# Interface changes in a nanobody against a HAD family hydrolase

The target was a HAD family hydrolase from Planctomycetota.

Target sequence: MNIAFDIDDTITRHPVFFALVSQALVQAGHRVLILTFRDEHYRETTEADLHTWGITYDQLICWSMETCDLADIDTWKAEECRRHGVDVFFEDDPDVLARVDAATVCFMPFGSVSKSQKWNLTTARR

Starting nanobody, numbered sequentially along the chain: DVQLQASGGGSVQAGGSLRLSCVASQNISLFIVMGWYRQVPGSQRERVALIAGDKISYAGSVEGRFTISRDNAKNSIYLQMNNLKPEDSAVYYCRAIQDKQYWGQGTQVTVSS

The predicted pose of the binder on its target:
């Protein structure tokens, strides 16, 4: 299967969990994709963060101010899911998930390892 | 963490004008994209106008009537709304994208016929 993870407010809220899951999925012969609005200009920094968190992945897909059409920003992650045949997508933003094809199984994580951050179902849904 | 504060909503008659403002708590030159969305009850938020560097994109329904602008010195974006129509009535939200997405609280715009 092809499994995609968002970074910010997905991996970053639960880095130990996504490290374990990403490693288990790759060991089981699945593909792990990272799909992020972090711009292509920061690819090296993004890859360093993923390695620090222990994320195992096959491909990093970044938004690019140079190559991506601004008019497509709202549908870009959904179209990348279609383009890459994503079967399962972990994403915290309900507006992104609302545009993903119905055949893709979507998971929206809640909670955080930060005890000071109060999760808010309305904020996570917007 | 980035906070966005939208203001400038209100009630106007059809054909009137309003100017919305959105102030960011951080330097907006670091955002990839900023813009305005609107929502009526029971619908998804729809894109109104986006600004990214020197690039601007408008929804077809507002092009020619609305103008988005940015003032980096004030950490603000604006939406000048001219020739308002009742179908422009909605809650307007500002949005910013950097490493993740940020949304402001909405400001209500009501256009009466």
């Amino acid at each position: 299967m092809n499994i995609a993870f968002d970074i910010d407010d997905t991996i970053t809220r639960h880095p130990v969990f996504f490290a374990l899951v990403s490693q288990a999925l790759v060991q089981a012969g699945h593909r792990v994709l990272i799909l992020t609005f972090r711009d292509e200009h920061y690819r090296e920094t993004t890859e360093a963060d993923l390695h620090t968190w222990g994320i195992t992945y096959d491909q990093l897909i970044c938004w690019s101010m140079e190559t991506c059409d601004l008019a497509d920003i709202d549908t870009w992650k959904a179209e990348e899911c279609r383009r890459h045949g994503v079967d399962v997508f972990f994403e915290d933003d309900p507006d992104v998930l609302a545009r993903v094809d119905a055949a893709t199984v979507c998971f929206m994580p809640f909670g955080s390892v930060s005890k000071s951050q109060k999760w808010n179902l309305t904020t996570a849904r917007r | 963490d980035v906070q966005l504060q939208a203001s400038g909503g209100g009630s106007v008659q059809a054909g009137g004008s309003l100017r919305l403002s959105c102030v960011a708590s951080q330097n907006i030159s670091l955002f990839i994209v900023m813009g305005w969305y609107r929502q009526v009850p029971g619908s998804q938020r729809e894109r109104v106008a986006l600004i990214a560097g020197d690039k601007i994109s408008y929804a077809g329904s507002v092009e020619g009537r609305f103008t988005i602008s940015r003032d980096n010195a004030k950490n603000s974006i604006y939406l000048q709304m001219n020739n308002l129509k009742p179908e422009d009535s909605a809650v307007y939200y500002c949005r910013a994208i950097q490493d993740k997405q940020y949304w402001g609280q909405g400001t209500q715009v009501t256009v009466s016929s």

All structures, and all judgments of whether a change strengthened, weakened or maintained binding, were computed rather than measured.

1. The mutant S57->D, R95->H, K100->E was predicted to bind worse than the starting design. Binder S57 had rested against target L70, while R95 and K100 had formed salt bridges with target D74 and D9, respectively. The mutant could not be placed reliably, but losing positive charge beside these aspartates was a plausible cause.

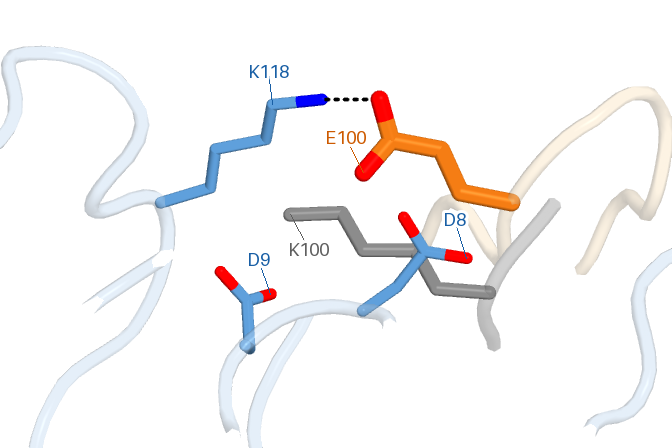
K100->E near target D8, D9 and K118, with the old side chain gray, the new one orange and target residues blue. Dashes in these pictures mark polar contacts in a single prediction; the text counts only contacts that most of the models share.

2. With A52->P and D99->V, the nanobody was predicted to bind far worse. A52, in CDR2, had packed against target M65 and L70, and D99, in CDR3, against the like-charged target D8. The new contacts were uncertain. Proline may have distorted CDR2, or branched valine may have fitted poorly beside D8.

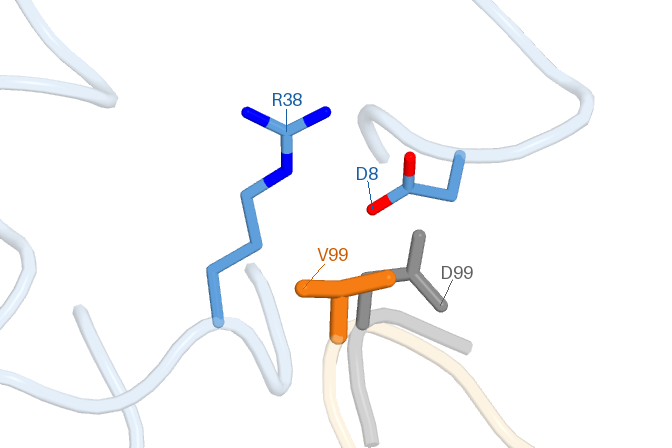
D99->V with target D8 and R38.

3. Combining S57->P with D99->T gave a mutant predicted to bind worse. The original residues had contacted target L70 and D8, respectively, and no dependable structure showed what their replacements did. Removing the negative charge near D8 was evidently insufficient in this combination.

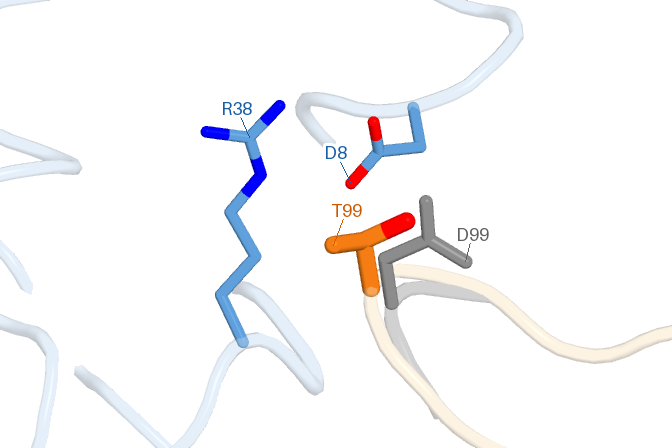
D99->T with target D8 and R38.

4. The CDR1 change I32->F left predicted binding about the same and was not kept. Phenylalanine preserved isoleucine's packing against target D39 and M65 and also reached Y42, without an evident benefit from the larger ring.

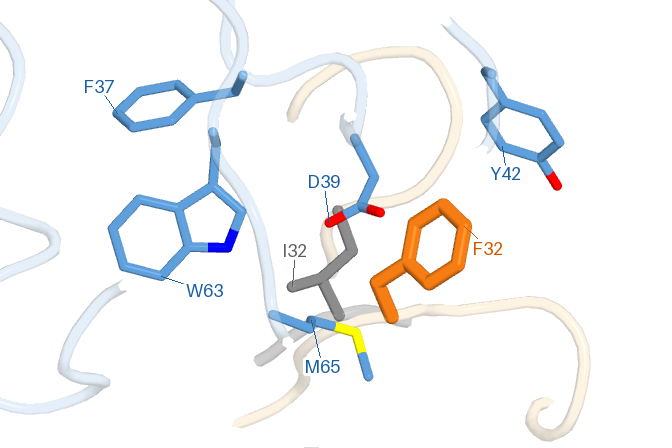
I32->F among target F37, D39, Y42, W63 and M65.

5. The CDR2 mutant K55->M was predicted to bind worse. Lysine had only grazed target M65 and L70, and methionine's placement was uncertain, so the contacts did not explain the loss. Methionine is similarly long but uncharged, which suggested that lysine's charged tip mattered.

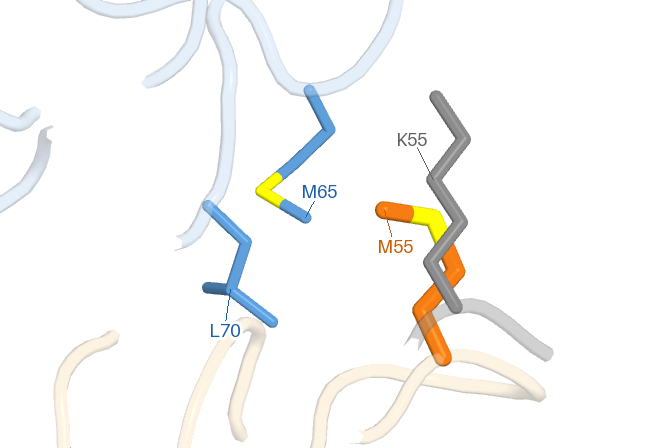
K55->M beside target M65 and L70.

6. Together, L50->I and A52->T were predicted to make the nanobody bind worse. Both original CDR2 residues had lain against target L70, and A52 also against M65. No reliable complex emerged, but both replacements branch close to the backbone and may have fitted this hydrophobic patch awkwardly.

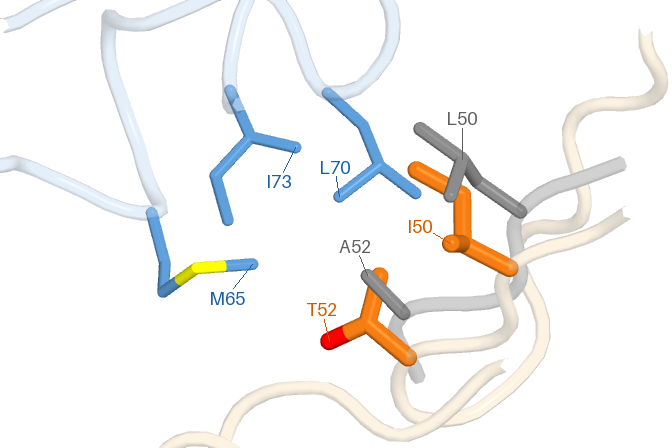
A52->T and L50->I with target M65, L70 and I73.

7. The mutant K55->R, Q101->I was predicted to bind far better and became the running best. Where lysine had made only glancing contact, R55 packed against target L70 and hydrogen-bonded to the backbone of M65. In CDR3, I101 kept glutamine's contact with target F37 but gave up its hydrogen bond to D93. A salt bridge between binder R45 and target D95 also disappeared. Arginine's reach, a nonpolar partner for the F37 ring, or both may have outweighed these losses.

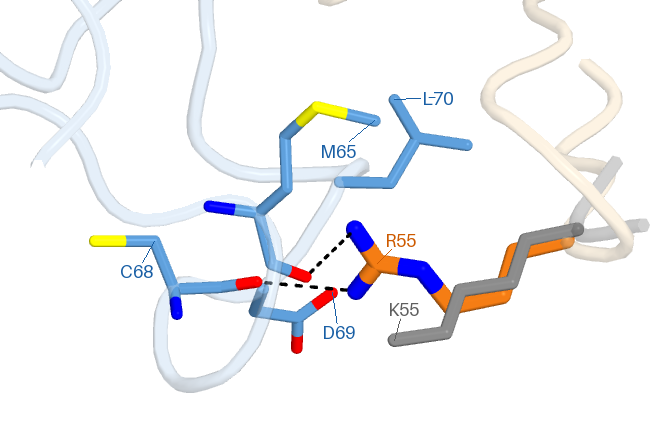
K55->R with target M65, C68, D69 and L70.

8. With A52->S added, the nanobody was predicted to bind better, and this mutant became the running best. Serine lay against target L70 just as alanine had, so the contacts left the gain unexplained. The change added a hydroxyl while keeping the side chain small and unbranched.

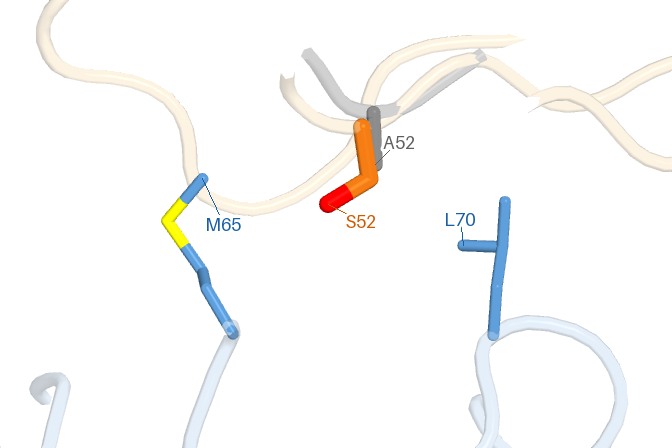
A52->S beside target M65 and L70.

9. The CDR1 mutant V33->Y was predicted to bind far worse. Valine had nestled against target L70 and I73, a good chemical match for a compact hydrophobic residue. Tyrosine was probably too large for the site, although the mutant yielded no trustworthy structure to confirm this.

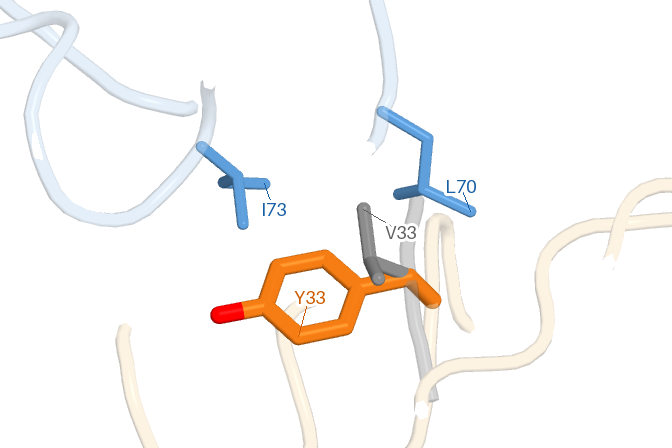
V33->Y beside target L70 and I73.

10. The changes L30->V, I51->F and R95->H produced a mutant predicted to bind far worse. Binder L30 and I51 had only brushed target Y42 and L70, respectively, whereas R95 had formed a salt bridge with D74. The new arrangement was uncertain. Shorter, mostly neutral histidine would probably lose that bridge, though the other changes could have disturbed the nanobody's own packing.

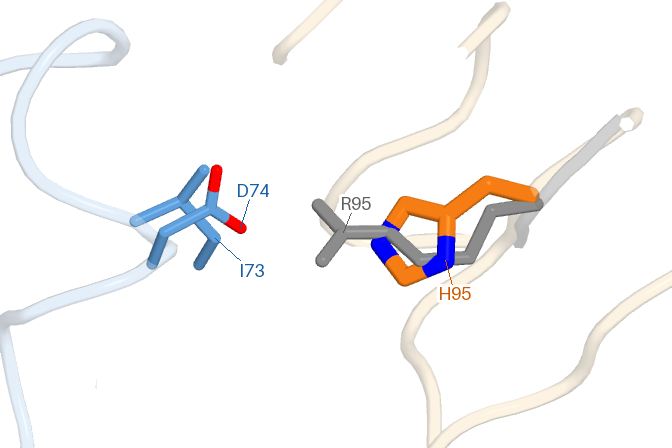
R95->H, overlaid on the earlier design's pose, with target I73 and D74.

11. The mutant carrying V33->L and R95->N was predicted to bind far worse. It could not be positioned with confidence. Leucine may have crowded target L70 and I73, where valine had fitted, and neutral asparagine could not reproduce arginine's salt bridge to target D74. Either change might have caused the loss.

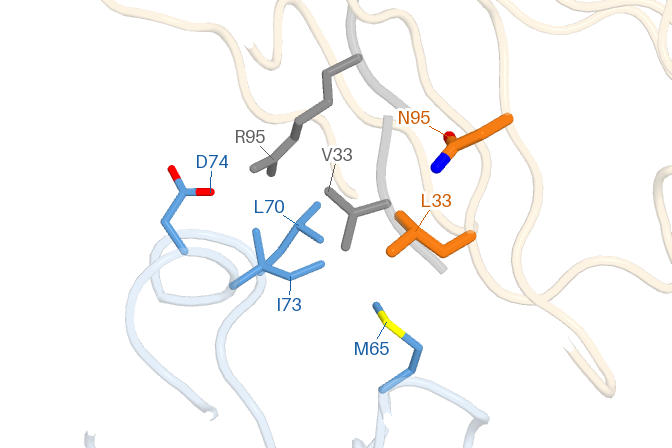
V33->L and R95->N with target M65, L70, I73 and D74.

12. With S29->L, S57->D and D99->G, the nanobody was predicted to bind better, and all three changes entered the running best. Position 29 made no lasting target contact before or after. D57 kept serine's packing against target L70 and added A71. G99 only skimmed target D8, F37 and R38, where aspartate had pressed a like charge against D8. Binder R47 lost a salt bridge to target D74. Shedding both charge and bulk at 99 may have helped, but that change was not tested alone.

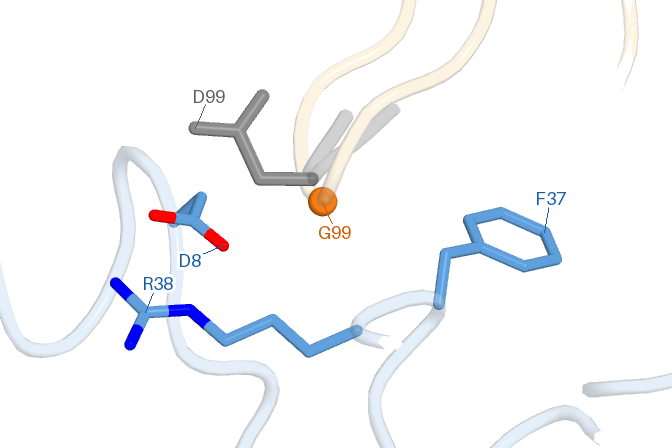
D99->G with target D8, F37 and R38.

13. The CDR2 mutant S52->T, G53->R was predicted to bind worse. Threonine still lay against target L70, and arginine, like glycine, scarcely met M65. Binder K100 gained packing against target D8. These contacts offered no clear explanation, although threonine at 52 had also accompanied the loss in mutant 6.

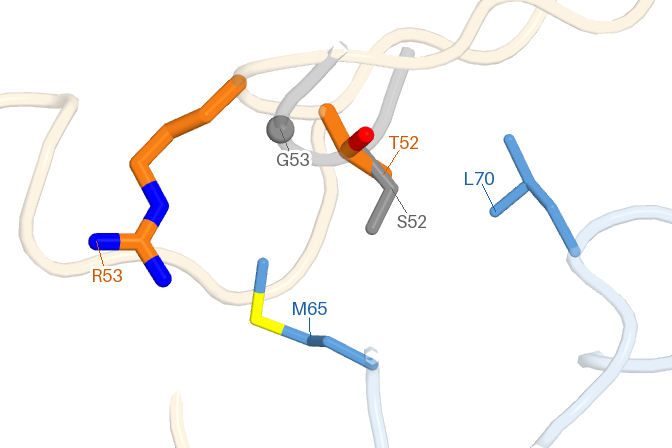
S52->T and G53->R near target M65 and L70.

14. Combining I32->R, R55->W and I101->N gave a mutant predicted to bind far worse. R32 gained a salt bridge to target D39 but lost isoleucine's packing against F37, W63 and M65. W55 lost arginine's hydrogen bonds to the target backbone at M65 and C68 and only grazed L70. N101 hydrogen-bonded to target D93, but both it and binder I97 lost contact with target F37. The new polar interactions apparently could not repay these losses.

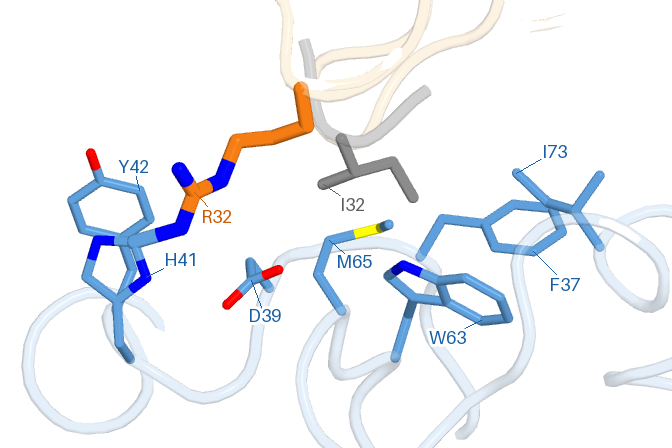
I32->R among target F37, D39, H41, Y42, W63, M65 and I73.

15. The mutant F31->P, S52->A, G99->V was predicted to bind far worse. Neither residue at 31 made persistent target contact. A52 still met target L70, but reversed the favorable change of mutant 8. V99 pressed against target D8, and binder I32 lost its packing against target F37 and W63, perhaps because the neighboring proline reshaped CDR1.

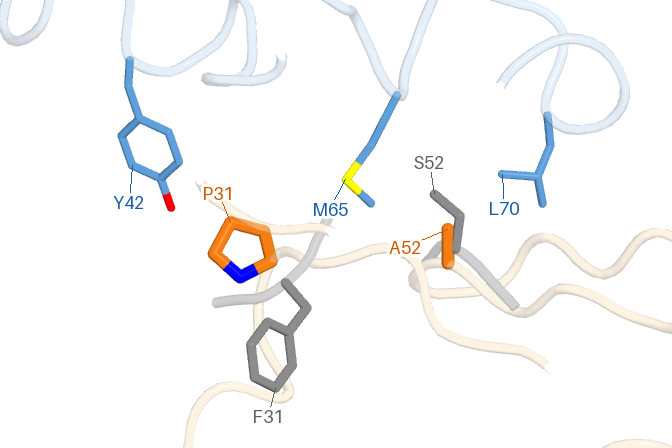
S52->A and F31->P with target Y42, M65 and L70.

16. With L50->A, I56->G and G99->P, the nanobody was predicted to bind far worse. A50 still packed against target L70, with less hydrophobic surface to offer, and position 56 stayed marginal. P99 sat more closely than glycine against target D8, F37 and R38. Binder R47 regained its salt bridge to target D74, while R55 lost its hydrogen bond to the target's C68 backbone. A looser CDR2 or a stiffer CDR3 may have outweighed the added contacts.

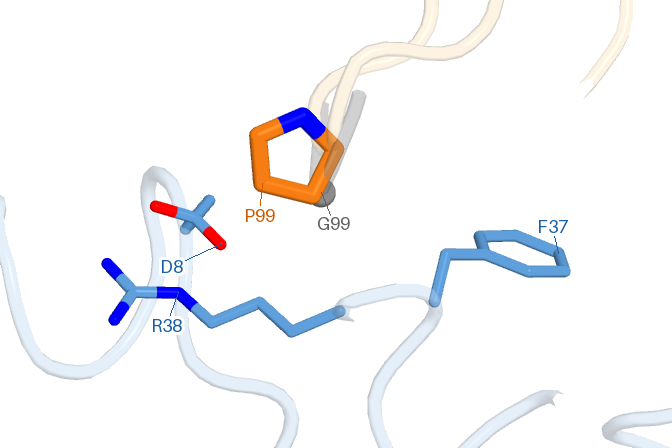
G99->P with target D8, F37 and R38.

17. The CDR2 mutant I51->L, I56->M was predicted to bind about as well as the running best and was not kept. Both positions stayed hydrophobic and only brushed target L70. New packing between binder R47 and target A71 brought no evident advantage.

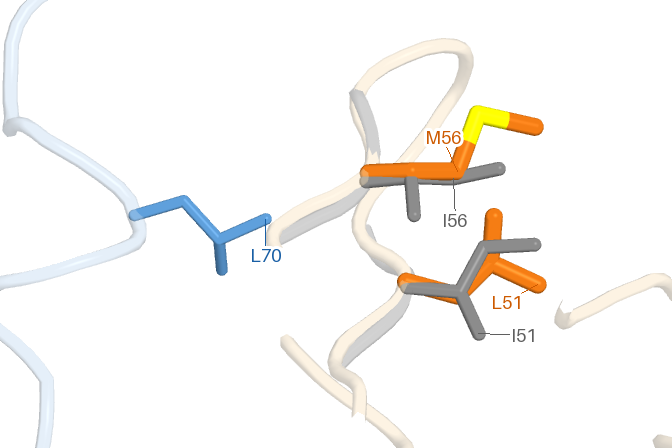
I56->M and I51->L near target L70.

The best design overall was mutant 12, which carried S29->L, A52->S, K55->R, S57->D, D99->G and Q101->I. It was predicted to bind far better than the starting nanobody, and its interface was modelled with confidence.

Final sequence: DVQLQASGGGSVQAGGSLRLSCVASQNILLFIVMGWYRQVPGSQRERVALISGDRIDYAGSVEGRFTISRDNAKNSIYLQMNNLKPEDSAVYYCRAIQGKIYWGQGTQVTVSS

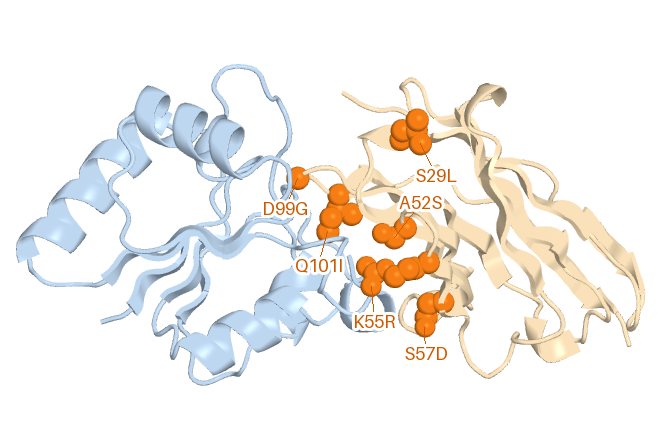
The final complex, with the target pale blue, the binder pale orange and side chains that differ from the start as orange spheres.

The predictions favored a binder that covered two hydrophobic areas of the target. Binder V33, L50, S52, R55 and D57 surrounded target L70, with compact valine preferred at 33 and serine at 52. Isoleucines at binder positions 32, 97 and 101 covered target F37, with I32 also reaching W63 and M65, and I97 reaching I73.

Around this packing, the predictions favored positive charges and hydrogen-bond donors: binder R95 and framework Y37 for target D74, K100 for target D9, R55 for the target backbone at M65 and C68, and framework R47 for that at A71. Beside target D8, the favored combination had glycine at 99.

The predictions disfavored tyrosine at 33 and methionine at 55. On the less direct evidence of combined changes, they also argued against replacing R95, introducing prolines into the binding loops, branching at 52, and trading the packing around target F37 for polar contacts.